# Designing an antibody Fv against a twin-arginine translocation signal protein

This site asks a binder to handle several kinds of chemistry at once. Its strands set charged side chains beside aliphatic and aromatic ones, while its loops add hydrophobic residues and a stretch rich in glycine and proline. Covering such a surface displaces water from polar groups, which then need new partners.

The target is a twin-arginine translocation signal domain-containing protein from Hyphomicrobiales. Structures and binding changes alike come from a predictive model, with nothing measured at the bench.

Target sequence: MDRRSFMLSLSAAGAAMMLPQAAEAATWVKLGTRKVNGLIDRDRISIGASWGWFDKIRLHVRGNNLWIYDLDIRFGNGAKQDVGVRAFIPQGGHTRTIDLVGGERFIKSVSFTYGKFPNGNGPTYVEVWGRR

Starting Fv: VH: QVQLVQSGAEVKKPGSSVKVSCKASGYTSDKSIVSWVRQAPGQGLEWIGGIIVFPGKTNYNAKFQGRVTITVDKSTTTAYMELSSLRSEDTAVYFCARLYLTEDDTIGEVWGQGTTVTVSS VL: DIQMTQSPSSLSASVGDRVTITCKASQSIDTELAWYQQKPGKAPKFLIYAASNLQSGVPDRFSGSGSGTDFTLTISSLQPEDFATYFCQQYDSGLLTFGQGTKLEIK

The predicted pose of the binder on its target:
């Protein structure tokens, strides 16, 4: 009789204390920017001074719309991760969230292959964003 | 080496349509754009539109929007440009061009030989 | 629409000359500019993209410079095969536009 009532009391208190800390982990940080000035090309964004460790990235597109074929991620330890993106990214949009292999990683650079749609929104930029 | 071979010359009446083909031969990459450019007699170059081969996404010069359709058949490596509601001012040489990434991530460029389209009554 | 104006419309030069062709955009296009060479009866040939990046296989006597609205194509020492018409093209706007061309003729 009492076990169900007891568990409901404990659940309410325990659940409330866990939520605030997860929200801070969802913050996206811009790690680098590259101006892309070809109609079809492959470019690299070097991640500058150490930004610490991340477990997710995405690419943001500014200016013209892009088709993103693929990307590769180079980690600080020399390992690589290849990702087939194959997505049309309108200006102001971003790729899906990409999970880094092995969890939290130090990122050295991101290379990506694109095709540009010159739709008149000025210079085109690709930004790498990371999340912890 | 990539080569582009276009379909032959066409003589058309006003109000009709023309469909020009552009077949790629040799080693080709899905990481490529096909553009269509025309040149009227004694005139400069005019961009008609283009297609990113994969995923087949098009972009058109607004002047031709509604009259032009650009497609790619990946199984035959052939691009097509169809222009409808032809007028005498559409008389020109029509070129296809392909920009592509090589295996070494350098940019390759190749043009077709041109297709003369004459629009007359 | 972005208009591209080339200068001069035509030019006579001798083998070995240094030749400069200019292209002016009606509004800023940053560095989104290409240069093409076209010989009579032939398809155009892609020379330069992004204002200054030389296409693979193009001789290094060709160079491009500029940003914003003012762009220059330079041939440092003219060769017999360089006599052609040259076009600039902007690809910053959705309507891609060519300049009217510069005809380079043998003197």
């Amino acid at each position: 009789m009492d076990r169900r009532s007891f568990m409901l009391s404990l659940s309410a208190a325990g659940a409330a204390m866990m939520l605030p800390q997860a929200a801070e982990a969802a913050t996206w940080v811009k790690l680098g920017t590259r101006k892309v000035n070809g109609l079809i090309d492959r470019d690299r964004i070097s991640i500058g001074a150490s930004w610490g460790w991340f477990d997710k990235i995405r690419l943001h597109v500014r200016g013209n719309n892009l088709w993103i074929y693929d990307l590769d991620i180079r980690f600080g330890n020399g390992a690589k991760q290849d990702v087939g993106v194959r997505a049309f990214i309108p200006q102001g949009g971003h790729t899906r969230t990409i999970d880094l292999v092995g969890g939290e990683r130090f990122i050295k650079s991101v290379s990506f292959t694109y095709g540009k749609f010159p739709n008149g929104n000025g210079p085109t930029y690709v930004e790498v964003w990371g999340r912890r | 080496q990539v080569q582009l071979v276009q379909s032959g010359a066409e003589v058309k009446k006003p109000g009709s349509s023309v469909k020009v083909s552009c077949k790629a031969s040799g080693y080709t990459s899905d990481k490529s754009i096909v553009s269509w450019v025309r040149q009227a007699p004694g005139q400069g170059l005019e961009w008609i539109g283009g297609i990113i081969v994969f995923p087949g996404k098009t972009n058109y010069n607004a002047k031709f929007q509604g009259r032009v359709t650009i497609t790619v058949d990946k199984s035959t490596t052939t691009a097509y440009m169809e222009l409808s509601s032809l007028r005498s001012e559409d008389t020109a040489v029509y070129f296809c061009a392909r920009l592509y990434l090589t295996e070494d991530d350098t940019i390759g460029e190749v043009w077709g030989q041109g297709t003369t389209v004459t629009v007359s009554s | 629409d972005i208009q591209m104006t080339q200068s001069p419309s035509s030019l006579s030069a001798s083998v070995g000359d240094r030749v400069t062709i200019t292209c002016k955009a009606s509004q800023s296009i940053d560095t989104e500019l290409a240069w093409y060479q076209q010989k009579p009866g032939k398809a155009p040939k892609f020379l330069i993209y992004a204002a200054s990046n030389l296409q693979s296989g193009v001789p290094d006597r060709f160079s491009g410079s500029g940003s914003g609205t003012d762009f220059t194509l330079t041939i440092s020492s003219l060769q017999p095969e360089d006599f052609a018409t040259y076009f600039c093209q902007q690809y910053d706007s959705g309507l891609l536009t060519f300049g009217q061309g510069t005809k380079l003729e043998i003197k």

Binder residues are labelled heavy or light and numbered sequentially along each chain, not by an antibody scheme. Each design is compared with the template, the best design so far.

## 1. Light threonine 31 to glutamine

This CDR-L1 mutation is predicted to be harmless but brings no gain, so the template stands. Light Thr31 hydrogen bonds to target Lys35, whereas glutamine only grazes target Asn37. The bond seems dispensable, although a new contact between heavy Asn59 and target Phe117 may compensate.

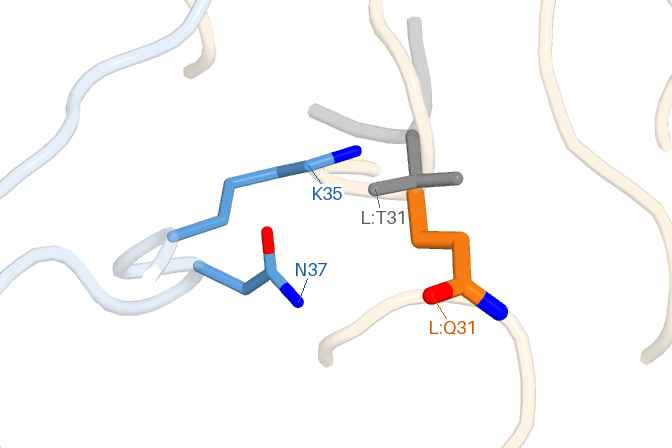
Light threonine 31 (gray) to glutamine (orange), with target Lys35 and Asn37 in blue. These views use one predicted model apiece and draw its polar contacts as dashes; the description keeps to bonds found in a majority of the models.

## 2. Heavy leucine 99 to phenylalanine

Computed binding goes down, and leucine stays. In CDR-H3, heavy Leu99 rests against target Ile40, which the larger phenylalanine hardly meets. Both side chains are hydrophobic, so shape is the likely difference: a branched chain may fit where a flat ring cannot.

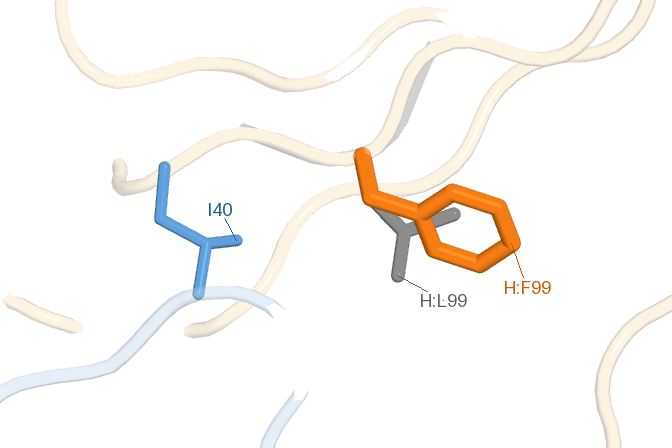
Heavy leucine 99 to phenylalanine, shown with target Ile40.

## 3. Light aspartate 30 to lysine

The charge reversal gives a poorer predicted binder and is dropped. Light Asp30, in CDR-L1, forms a salt bridge with target Lys35 and touches target Pro123. Lysine keeps only the proline contact, so the lost charge pairing probably explains the decline.

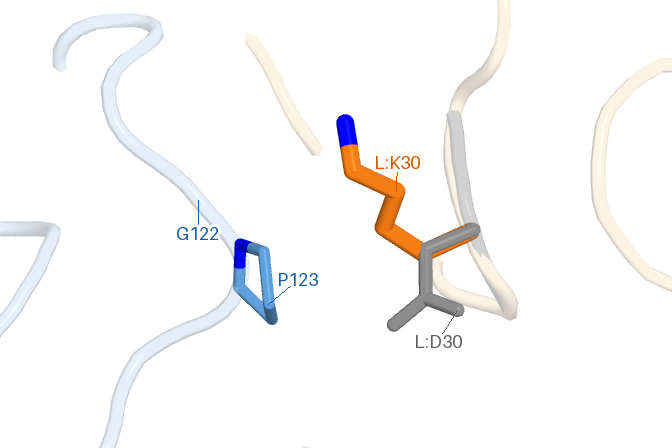
Light aspartate 30 to lysine, with the old binder laid onto the new pose beside target Gly122 and Pro123.

## 4. Heavy serine 32 to aspartate

This CDR-H1 mutation is predicted to be very harmful and is not kept. Heavy Ser32 only brushes target Ile40 and Tyr69. With aspartate, the model cannot place the binder reliably, so no contacts are available to explain the result.

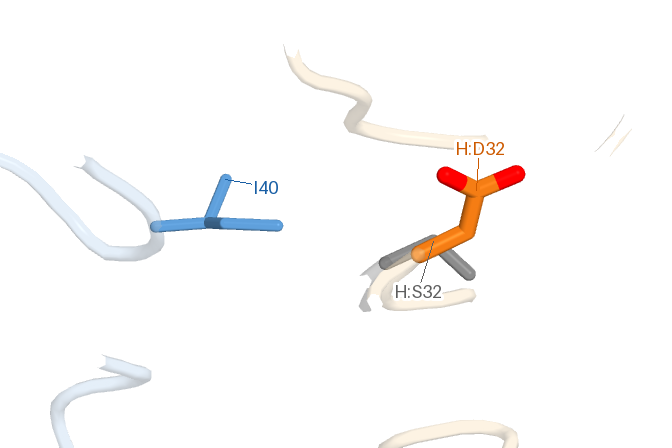
Heavy serine 32 to aspartate, with target Ile40 drawn.

## 5. Light aspartate 92 to tyrosine

Computed binding goes up, and this design becomes the template. Light Asp92, in CDR-L3, simply lies against target Gly122. Tyrosine covers target Gly120 as well, hydrogen bonds to the backbone of Gly122, and pairs its own backbone with that of Gly120.

Glycine leaves the main chain accessible, which plausibly suits a flat ring with a polar tip. The gain comes despite light Leu96 losing contact with target Pro118.

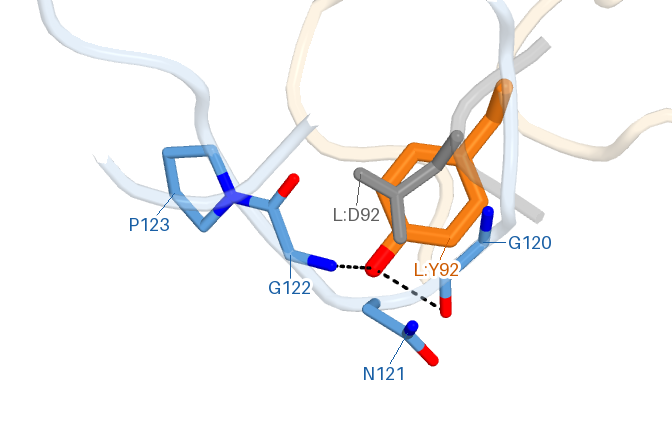
Light aspartate 92 to tyrosine, alongside target Gly120, Asn121, Gly122 and Pro123.

## 6. Heavy isoleucine 33 to glutamine

The design is inferior by the score, so the template keeps isoleucine. There, heavy Ile33 of CDR-H1 nestles against target Leu39 and Ile40. Glutamine trades this packing for a hydrogen bond to the backbone of Leu39, apparently too little to repay the lost hydrophobic contact.

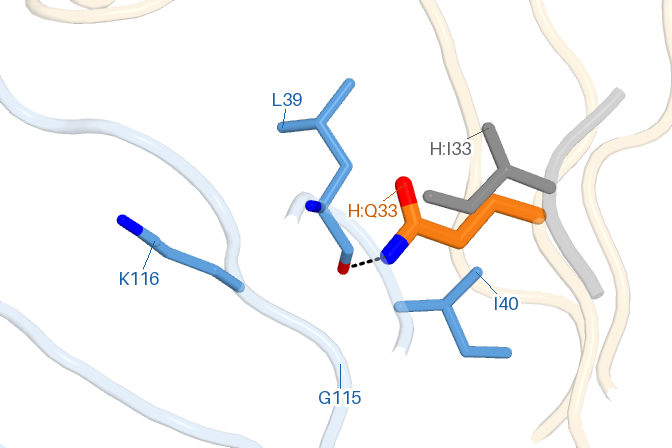
Heavy isoleucine 33 to glutamine, with target Leu39, Ile40, Gly115 and Lys116.

## 7. Heavy leucine 101 to lysine

Lysine is predicted to destabilize the complex severely and is discarded. Heavy Leu101, in CDR-H3, sits on target Ile40 and Asp41. Lysine instead contacts target Thr113 and brings its positive charge near target Arg42. Repulsion and lost packing probably both contribute, and heavy Phe54 also loses its hold on target Trp67.

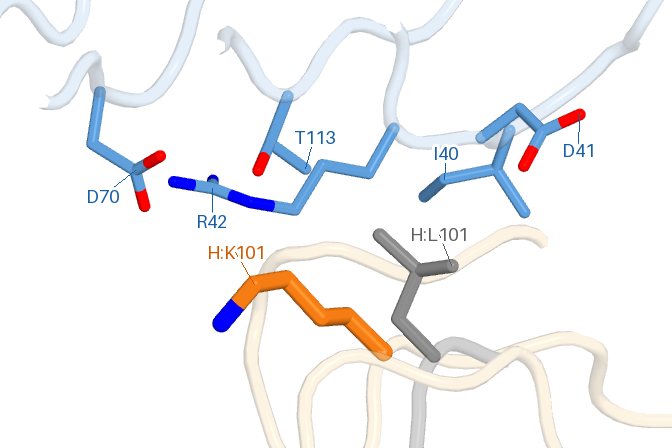
Heavy leucine 101 to lysine, among target Ile40, Asp41, Arg42, Asp70 and Thr113.

## 8. Heavy aspartate 105 to tyrosine

Computed binding is essentially unchanged, and the template remains. Heavy Asp105, also in CDR-H3, lies against target Arg42 and forms a salt bridge with it. Tyrosine keeps the packing without the charge. Aromatic rings often sit well on arginine, which may offset the lost bridge, though contacts also shift elsewhere.

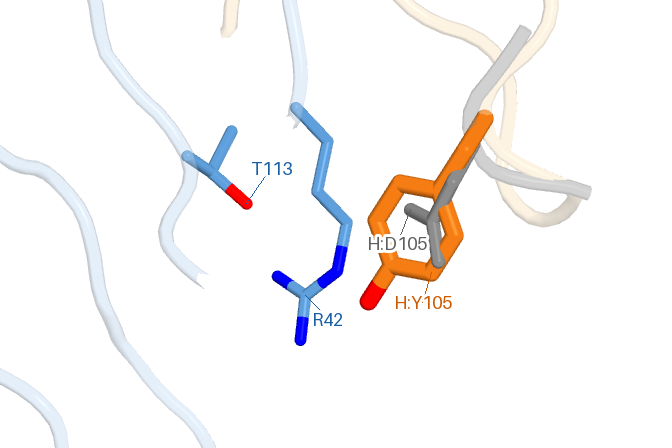
Heavy aspartate 105 to tyrosine, shown with target Arg42 and Thr113.

## 9. Heavy aspartate 105 to glycine

Removing the side chain is predicted to be harmful, so aspartate is retained. Glycine loses both the bridge and the packing with target Arg42, and merely skims target Asp41. Read with design 8, this suggests that contact with the arginine matters more than negative charge itself. Glycine may also loosen the loop.

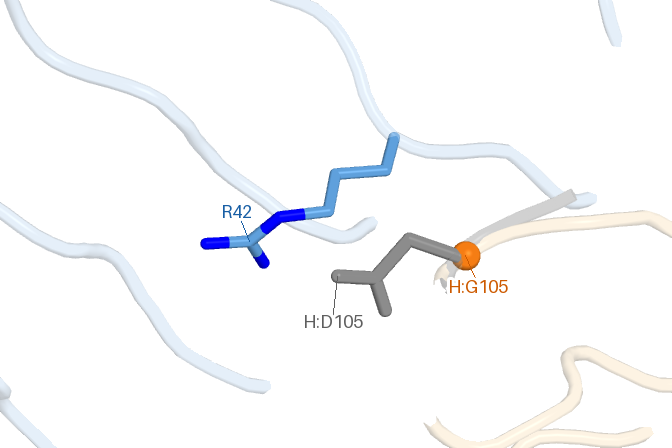
Heavy aspartate 105 to glycine, with target Arg42 drawn.

## 10. Heavy serine 32 to aspartate

Repeated on the template carrying light Tyr92, this mutation sends computed binding sharply down and is again rejected. Serine's faint contacts with target Ile40 and Tyr69 give way to an aspartate with no consistent target partner. So small a loss hardly explains the result; the charge may be costly to bury, or may distort CDR-H1.

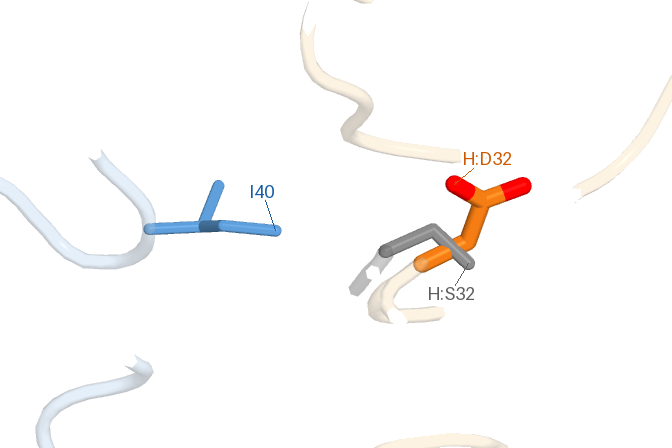
Heavy serine 32 to aspartate, viewed with target Ile40.

## 11. Heavy isoleucine 52 to tyrosine

The result is a better predicted binder and becomes the template, with light Tyr92 retained. Heavy Ile52, in CDR-H2, leans on target Phe117. Tyrosine lies over target Gly115 and hydrogen bonds to the backbone of target Leu39 and Lys116. Its hydroxyl can both donate and accept, so it probably anchors main-chain groups that isoleucine cannot engage.

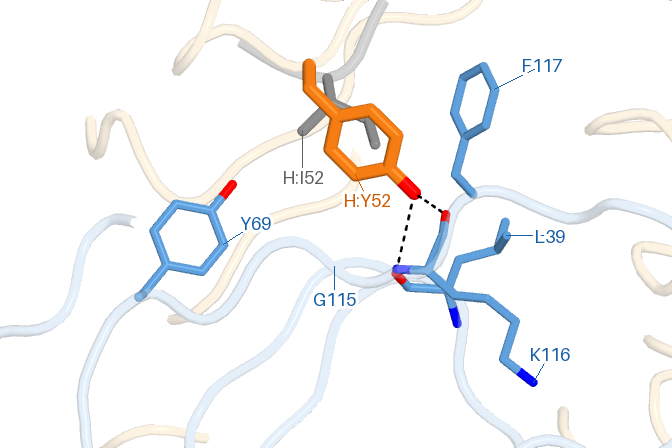
Heavy isoleucine 52 to tyrosine, among target Leu39, Tyr69, Gly115, Lys116 and Phe117.

## 12. Heavy lysine 57 to asparagine

By the score, this design is about level with the template and is not adopted. Either residue at this CDR-H2 position touches target Phe117, and heavy Tyr52 now reaches that ring too. Lysine's charge and length appear unnecessary for the contact.

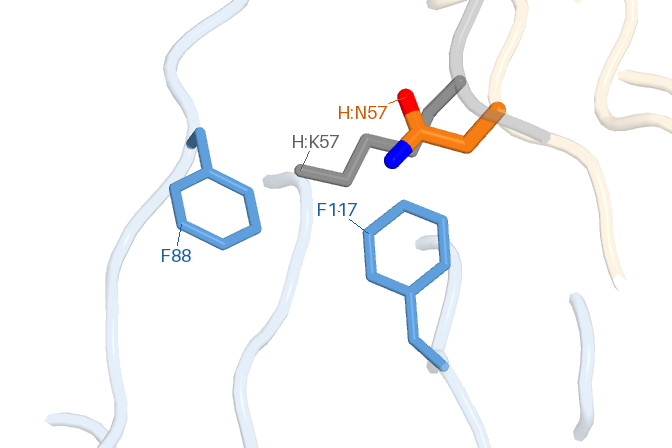
Heavy lysine 57 to asparagine, beside target Phe88 and Phe117.

## 13. Light tyrosine 91 to histidine

Histidine is predicted to stabilize the complex and joins light Tyr92 and heavy Tyr52 in the template. Light Tyr91, in CDR-L3, hydrogen bonds to the backbone of target Asn37 and lies along Asn37, Gly38 and Leu39. Histidine retains only the Leu39 contact.

Elsewhere, heavy Tyr52 gains target Phe117 while heavy Leu101 leaves target Ile40. These contacts do not clearly account for the improvement.

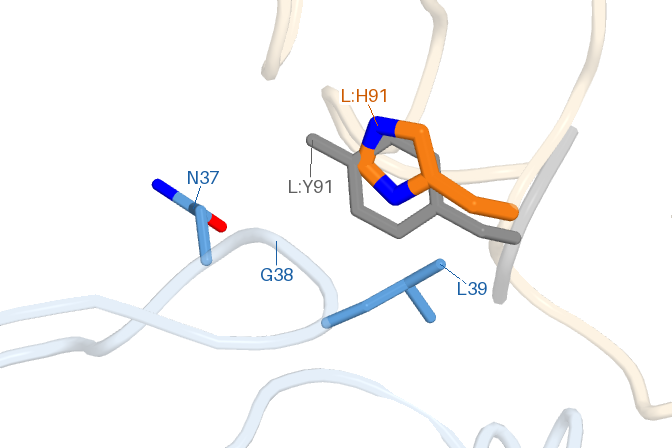
Light tyrosine 91 to histidine, with target Asn37, Gly38 and Leu39.

## 14. Heavy tyrosine 52 to glutamine

With glutamine, computed binding goes down, so tyrosine stays. Glutamine still touches target Phe117, but loses the packing on target Gly115 and the backbone hydrogen bonds to target Leu39 and Lys116. Polarity alone seems insufficient without a rigid ring to position it. Heavy Asp105 also loses its salt bridge with target Arg42 and approaches the like-charged target Asp70, which may add to the cost.

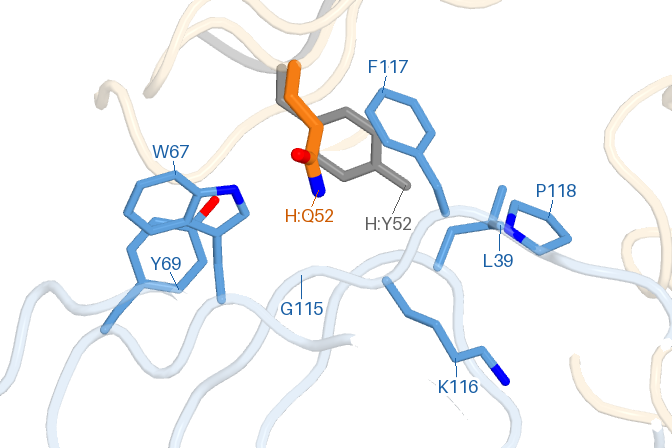
Heavy tyrosine 52 to glutamine, with target residues including Leu39, Gly115, Lys116 and Phe117.

## The resulting Fv

Design 13 is the best overall and a far better predicted binder than the starting Fv, with a confidently modelled interface. It carries light aspartate 92 to tyrosine, heavy isoleucine 52 to tyrosine and light tyrosine 91 to histidine.

Final Fv: VH: QVQLVQSGAEVKKPGSSVKVSCKASGYTSDKSIVSWVRQAPGQGLEWIGGIYVFPGKTNYNAKFQGRVTITVDKSTTTAYMELSSLRSEDTAVYFCARLYLTEDDTIGEVWGQGTTVTVSS VL: DIQMTQSPSSLSASVGDRVTITCKASQSIDTELAWYQQKPGKAPKFLIYAASNLQSGVPDRFSGSGSGTDFTLTISSLQPEDFATYFCQQHYSGLLTFGQGTKLEIK

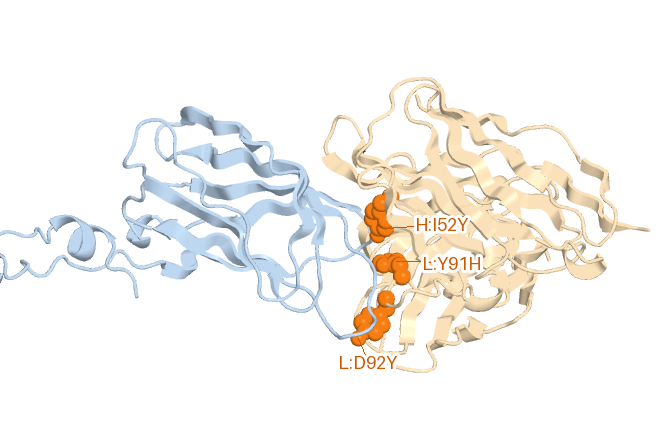
The whole final complex, with the target pale blue, the binder pale orange and side chains that differ from the start as orange spheres.

## What this target wants from a binder

The predictions favor tyrosine where the target exposes backbone: at heavy 52, reaching target Leu39 and Lys116, and at light 92, against target Gly120 and Gly122. They also prefer histidine to tyrosine at light 91, for reasons that remain unclear.

Around target Leu39, Ile40 and Asp41, they favor the branched aliphatic side chains of heavy Ile33, Leu99 and Leu101. Target Lys35 appears to want an acidic partner at light 30, while target Arg42 accepts either aspartate or tyrosine at heavy 105. Light 31 and heavy 57 each tolerate the polar replacement tried.

The final model also places heavy Phe54 against target Trp67 and Tyr69, and pairs heavy Asp30, heavy Lys31 and light Glu32 with target Arg86, Asp70 and Lys116, respectively. No mutation tests how much these contribute.

The predictions argue most strongly against aspartate at heavy 32 and lysine at heavy 101. They also disfavor glutamine at heavy 33 or 52, phenylalanine at heavy 99, glycine at heavy 105 and lysine at light 30. Overall, they favor adding hydrogen bonds to the target's backbone while keeping the hydrophobic packing and holding like charges apart.